Binder mutations against a DUF6221 family protein

The target was a DUF6221 family protein from Streptomyces hydrogenans.

Target sequence: MTGSEPAVSGIQEIFDFVSAQLDEDAKLATAVPPGPWAAGTGHADIPASQNTEAALHNARHTPSRVLAEVAFKRSVLEVYRPKPHRLHPDAEIPRMLRLLAAPYAEQPGYQEDWKP

Starting minibinder: SDREEVIELLREAIAELRKRAEETGEPKYSESAETLSKIREKLKAGGKMSLEDFYAYTQAYLKLDEDGDELPPEFLKILELLWIIIQSQ

Computed backbone of the complex, before any changes:
Amino acid sequence: MTGSEPAVSGIQEIFDFVSAQLDEDAKLATAVPPGPWAAGTGHADIPASQNTEAALHNARHTPSRVLAEVAFKRSVLEVYRPKPHRLHPDAEIPRMLRLLAAPYAEQPGYQEDWKP
Amino acid sequence: SDREEVIELLREAIAELRKRAEETGEPKYSESAETLSKIREKLKAGGKMSLEDFYAYTQAYLKLDEDGDELPPEFLKILELLWIIIQSQ
């Protein structure tokens, strides 16, 4: 993929993508009633075929945990915010940005050349 | 190794921060140097990097960067290496 503004478009594009994905994760987590999501409650059901393991997985991934993880990822992402007054021309996308983007590889807008 | 590399980069970053602390008198530089020094000593002792250590580094970086100080690029390399170490230990 060739960008029209290589120094800005590459890092800015991946930064904006990750930021939008974190916004979406936070938005969805705040739309759900606050936890905890205990096994056996009516709010989140577990498929009958793997009830015990799925229940444990769901109980650990509460909306409050998701929000904490988003906040952590936001602080890391902020380290890599493009600065309009300074960037090396042709700067490579930092590996950390690639790692932050990787969980969203199935989302629209992800670019395959971002793989770490 | 990544551990040996980050130990050396931390030495350089700490020296830069202590230099800035002497030049400016601002407490953020000596406080950040202490934070980085604790991480470095833990790594030299073979200790396990925690997410809390990583977060402490990230917050130190952001506080310094927030004031418009341009930090040497090694500070970003340190952050990358700390994460790699956490993921591989």

Every structure and binding change described here was computed rather than measured.

Step 1. Y61K with L79E sharply lowered predicted affinity relative to the starting binder, the first baseline. Y61, in binder helix 3, had rested on target V79, and L79, in helix 4, on target V79, Y80 and M96. The variant could not be placed reliably, plausibly because two charges now faced a hydrophobic surface.

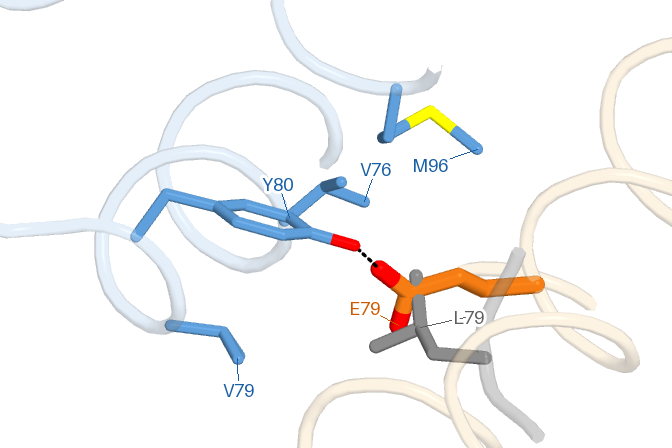
L79E with target V76, V79, Y80 and M96, showing the old side chain in gray, the new in orange and the target in blue. Only one of the repeated predictions is pictured each time, with dashes for its possible hydrogen bonds; the text counts only contacts that most of the models share.

Step 2. Given L79F and W83R, predicted binding dropped steeply, again without a trustworthy pose. W83, in helix 4, had covered target F72 and M96. Arginine would be a poor substitute on that nonpolar patch, and phenylalanine may have crowded the neighboring leucine's site.

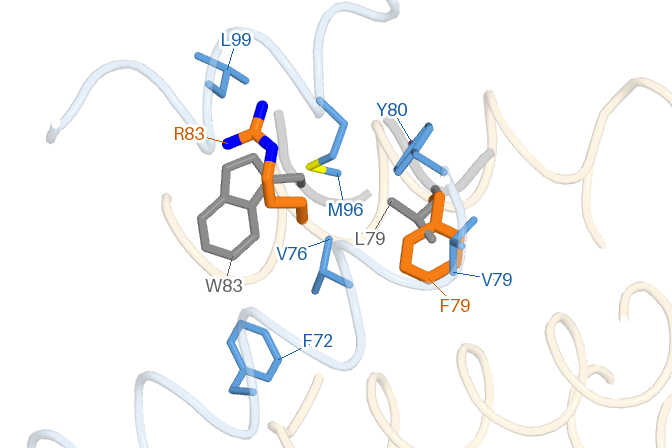
L79F and W83R with target F72, V76, V79, Y80, M96 and L99.

Step 3. E70N with E80S hindered modelled binding and left the pose uncertain. E70, in a binder loop, had only grazed target R86, and E80, in helix 4, target Y80, R95 and M96. Such light contacts explained little, though removing negative charge near two arginines may have mattered.

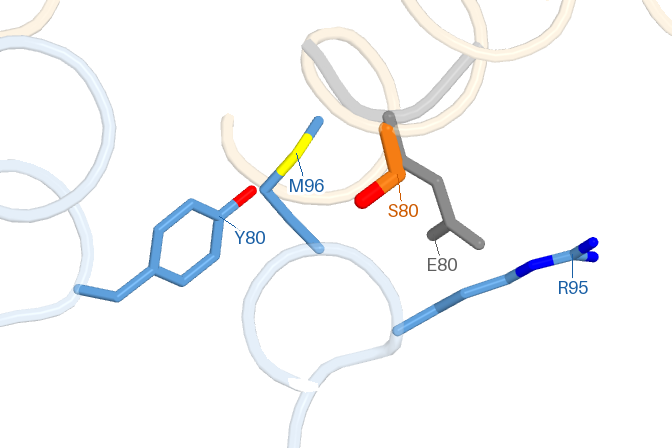
E80S with target Y80, R95 and M96.

Step 4. L51N and T58P, both in helix 3, were expected to strengthen binding and entered the baseline. N51 brushed target F72 as leucine had, while position 58 moved from target S75 to V76. Binder E80 gained a salt bridge to target R95, and binder W83 reached target V76 and L100. Proline usually disturbs a helix, but here its compact ring may have let the binder settle closer.

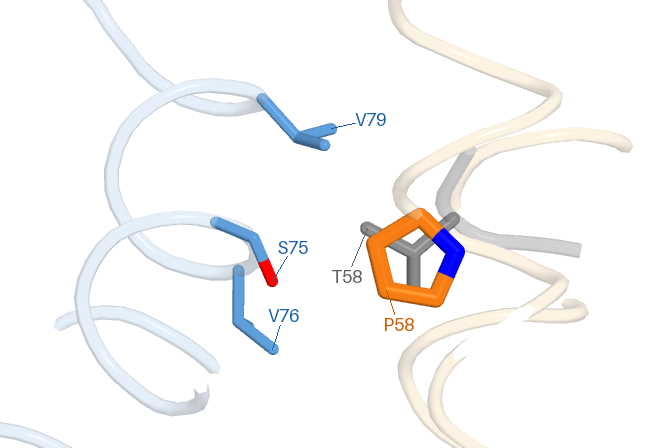
T58P with target S75, V76 and V79.

Step 5. With K48R and F54I in the sequence, predicted affinity was higher, and both were carried forward. Loop position 48 made no lasting contact before or after. In helix 3, I54 kept the phenylalanine's contact with target F72 but gave up V76, while binder P58 gained target S75 and binder W83 gained target K73. The smaller side chain perhaps made room for its neighbors.

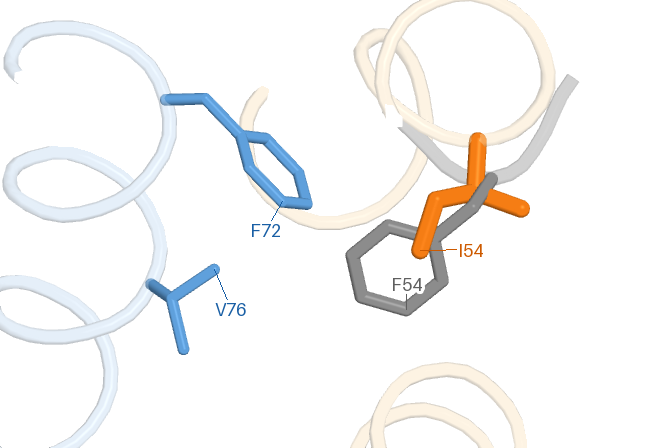
F54I with target F72 and V76.

Step 6. L76I with W83P probably made a much worse binder, with no dependable pose. L76, in helix 4, had leaned on target Y80, and W83 had spanned target F72, K73, V76, M96, L99 and L100. Proline could hardly cover that surface and might also have bent the helix.

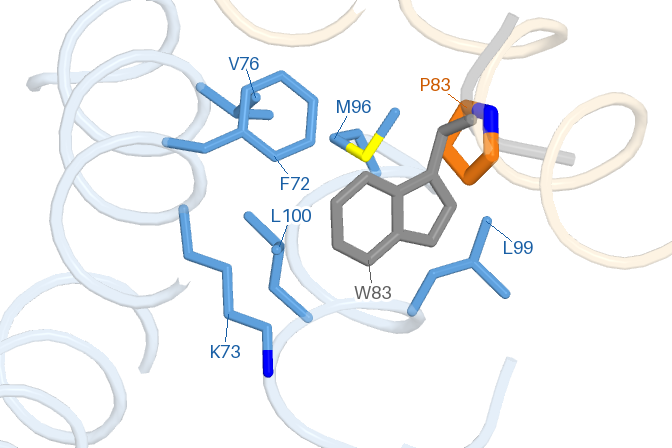
W83P, laid onto the earlier design's pose, with target F72, K73, V76, M96, L99 and L100.

Step 7. P58V with L76H was predicted to lower affinity. V58 kept target S75 and V76 and added V79, and H76 still packed on target Y80 while adding a hydrogen bond to it. However, binder Y55 slid from target F72 to S75, and binder L79 lost target V76. The new contacts apparently did not pay for the disturbed hydrophobic packing.

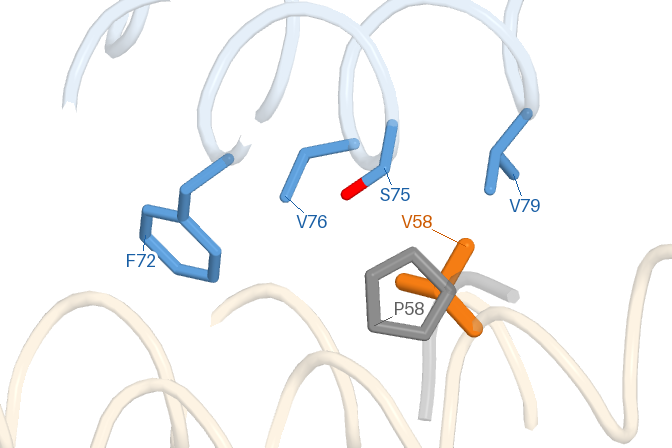
P58V with target F72, S75, V76 and V79.

Step 8. Modelled binding fell heavily with D65N and E80S, and no reliable pose emerged. D65, in helix 3, had formed a salt bridge with target K83, which neutral asparagine could not reproduce. E80 had by now been packing on target M96, probably beyond a serine's reach.

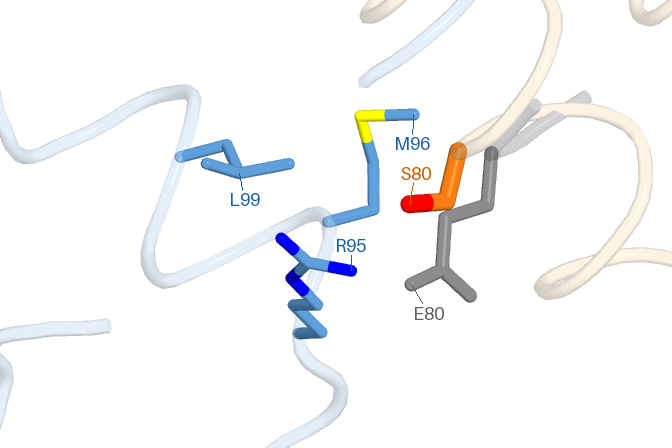
E80S, laid onto the earlier design's pose, with target R95, M96 and L99.

Step 9. G68Y with W83L greatly hindered predicted binding. The loop glycine had made no persistent contact, whereas Y68 lay against target Y80 and R86. L83 retained only target F72 and K73. The binder shifted, bringing its E80 onto target L99 and its I86 onto target F72, which binder N51 left. Either the bulkier loop or the smaller residue at 83 could have displaced it.

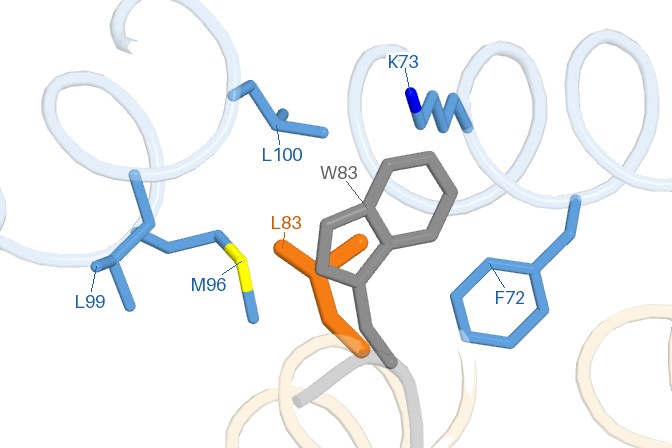
W83L, with the old binder laid onto the new pose, beside target F72, K73, M96, L99 and L100.

Step 10. Y61F and L79Y were expected to make binding far weaker, and the complex was poorly defined. Y61 had packed on target V79, and L79 on target V76 and V79. Losing a hydroxyl at 61 was the milder change chemically, so I suspected poor fit at 79, although the pair could not establish that.

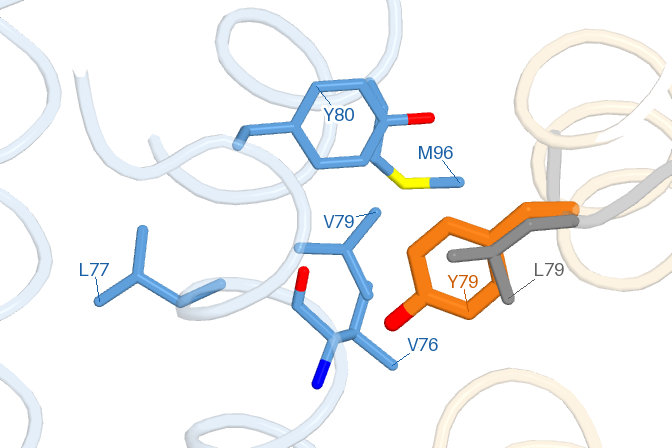
L79Y, laid onto the earlier design's pose, with target V76, L77, V79, Y80 and M96.

Step 11. With N51F and Y55Q, predicted affinity was essentially unchanged, and the baseline stood. Both original helix 3 residues had packed on target F72. F51 extended that contact to target A68 and E69, while Q55 traded it for hydrogen bonds to target S75 and the F72 backbone. Gains and losses may have balanced.

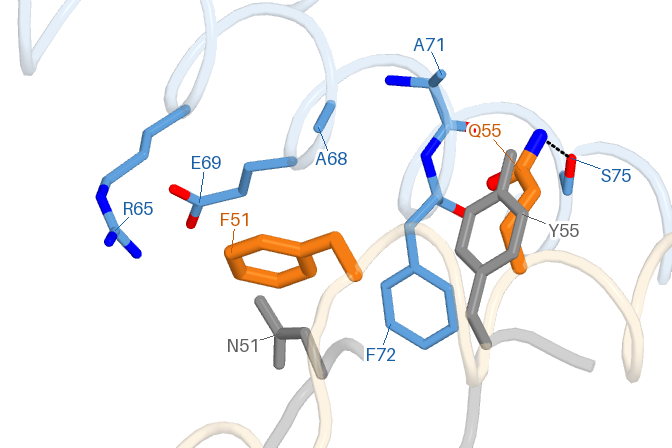
N51F and Y55Q with target R65, A68, E69, A71, F72 and S75.

Step 12. I54L with L76I probably gave a much poorer binder, one that could not be placed with confidence. I54 had contacted target F72, and L76 target Y80. Both swaps preserved size and hydrophobicity, so branching seemed to matter at one site or both. L76I had also featured in the large loss at step 6.

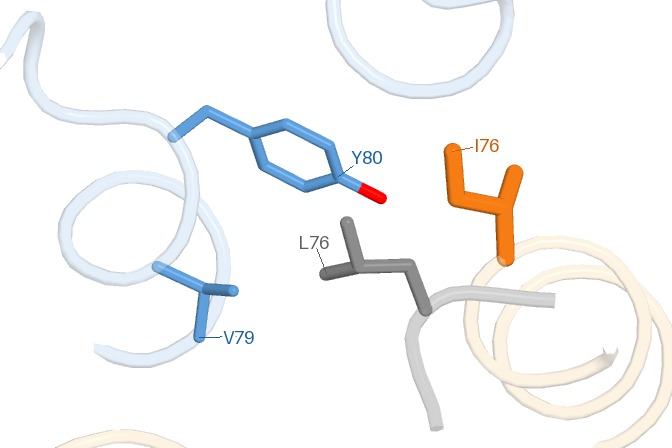
L76I with target V79 and Y80.

Step 13. Y61I and L79I lowered predicted affinity severely, leaving no credible pose. Isoleucine would shorten the reach from 61 to target V79 and reshape the packing of 79 against target V76 and V79. Hydrophobicity alone seemed insufficient, but these binder positions had always changed together, so their effects remained entangled.

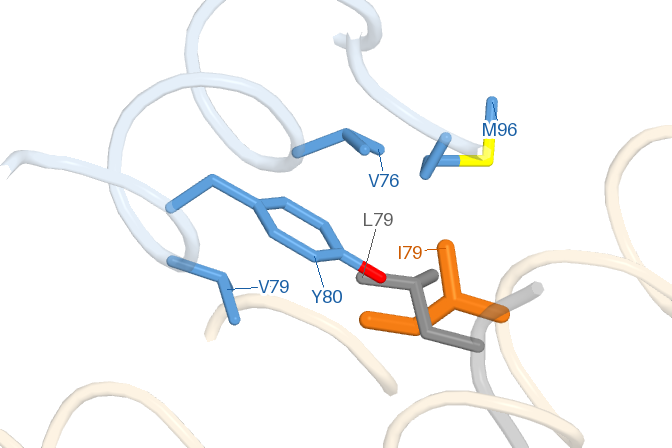
L79I with target V76, V79, Y80 and M96.

Step 14. Given Y55F and D69V, modelled binding stayed about level, and neither was kept. F55 packed on target F72 just as tyrosine had, suggesting that the hydroxyl was dispensable. In the binder loop, D69 had made no regular contact, and V69 merely skimmed target R86.

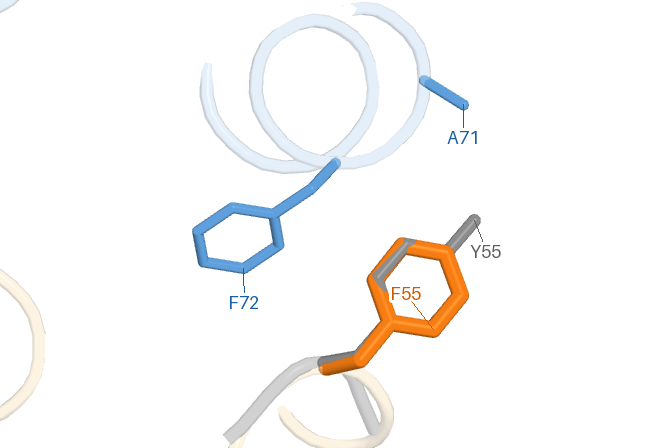
Y55F with target A71 and F72.

Step 15. Y55Q with W83L was roughly neutral for predicted binding and was not retained. Q55 moved from target F72 to A71, and L83 held only target F72, M96 and L100. The pose shifted: binder N51 left target F72, binder P58 left target V76, and the salt bridge from binder D65 to target K83 broke. New hydrogen bonds from binder N51 and the M49 backbone to target R65 may have compensated. Read against step 9, this suggested that the cost of W83L depended on its partner mutation.

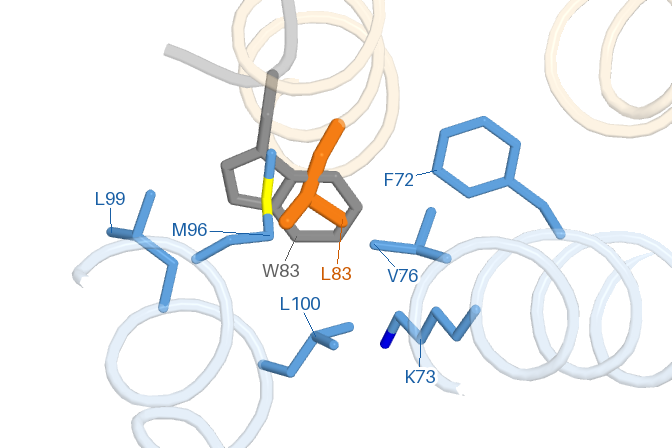
W83L with target F72, K73, V76, M96, L99 and L100.

Step 16. L62K with I84T was expected to weaken binding greatly. L62, in helix 3, had packed on target E78 and V79, whereas K62 formed only a salt bridge with E78. In helix 4, T84 lost the isoleucine's faint contact with target R95 and L99. The ion pair seemingly could not replace the nonpolar packing.

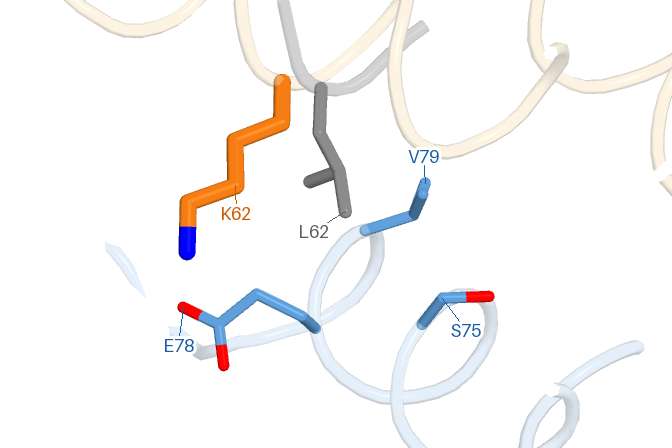
L62K with target S75, E78 and V79.

Step 17. Once P58L and L62M were introduced, predicted affinity was much lower. L58 still met target S75 and V76, but M62 scarcely reached target E78 and V79, and binder L79 lost target V76, as in step 7. A larger residue at 58 may have held the surfaces apart, or methionine may have fitted less snugly.

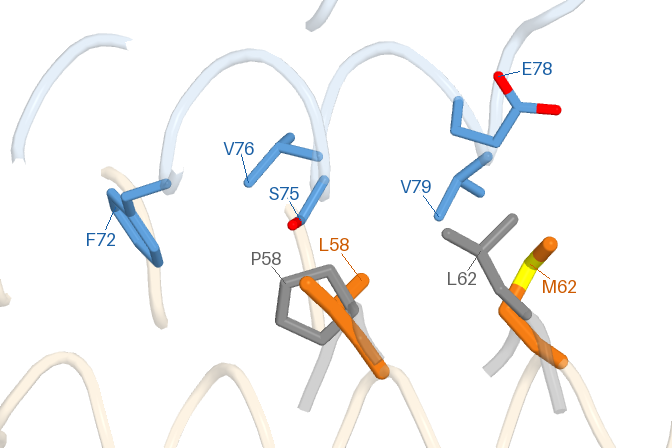
P58L and L62M with target F72, S75, V76, E78 and V79.

Step 18. N51F with E80R probably made a better binder and became the baseline. F51 stayed on target F72. Where E80 had packed only on target M96, R80 lay along target E92, R95, M96 and L99, with a salt bridge to E92 and a backbone hydrogen bond to target Y80. Binder L76 gained its own backbone hydrogen bond to target Y80 and packed on target D90 and E92. These gains apparently outweighed the like charge of target R95 nearby and the separation of binder L79 from target V76 and binder W83 from target F72. Arginine seemed the likelier contributor, since N51F had been in a neutral pair at step 11, but neither was tested alone.

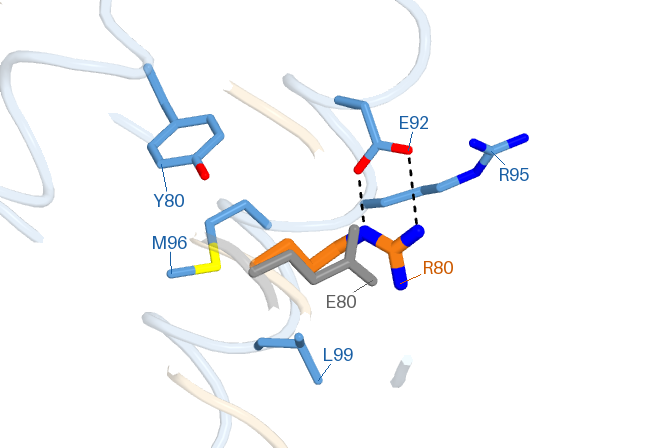
E80R with target Y80, E92, R95, M96 and L99.

This last design was the best overall, with a confidently modelled interface and far better predicted binding than the start. Its net mutations were K48R, L51F, F54I, T58P and E80R.

Final sequence: SDREEVIELLREAIAELRKRAEETGEPKYSESAETLSKIREKLKAGGRMSFEDIYAYPQAYLKLDEDGDELPPEFLKILRLLWIIIQSQ

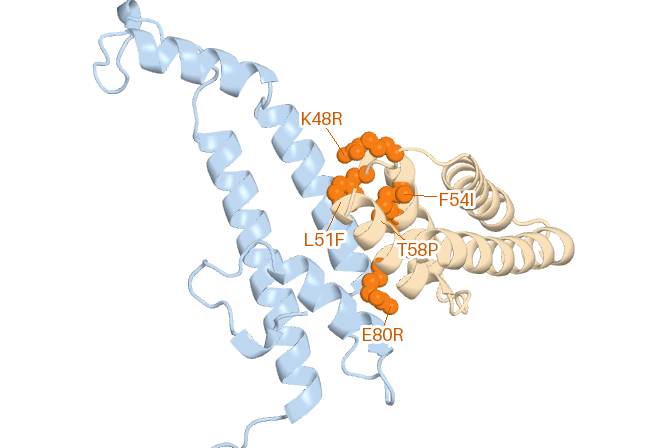
The final complex, with the target pale blue, the binder pale orange and side chains that differ from the start as orange spheres.

The predictions favored closely fitted nonpolar side chains from two binder helices, with charged partners at the edges. In helix 3, F51, I54 and Y55 gathered around target F72, and position 55 appeared to tolerate phenylalanine or glutamine. Compact P58 sat on target F72, S75 and V76, Y61 and L62 covered target V79, and acidic D65 paired with target K83. In helix 4, the predictions favored leucines at 76 and 79 against target Y80, a broad tryptophan at 83 over target V76, M96 and L100, and a long, basic R80 reaching target E92.

Because mutations came in pairs, the cautions for individual positions remain inferences. The predictions argued against replacing binder Y61 and L79, changing the leucines at 62 and 76, enlarging P58, shortening 80 to serine, or putting charge or proline at 83. Even conservative swaps could be costly, and a new hydrogen bond or salt bridge did not reliably make up for lost hydrophobic packing.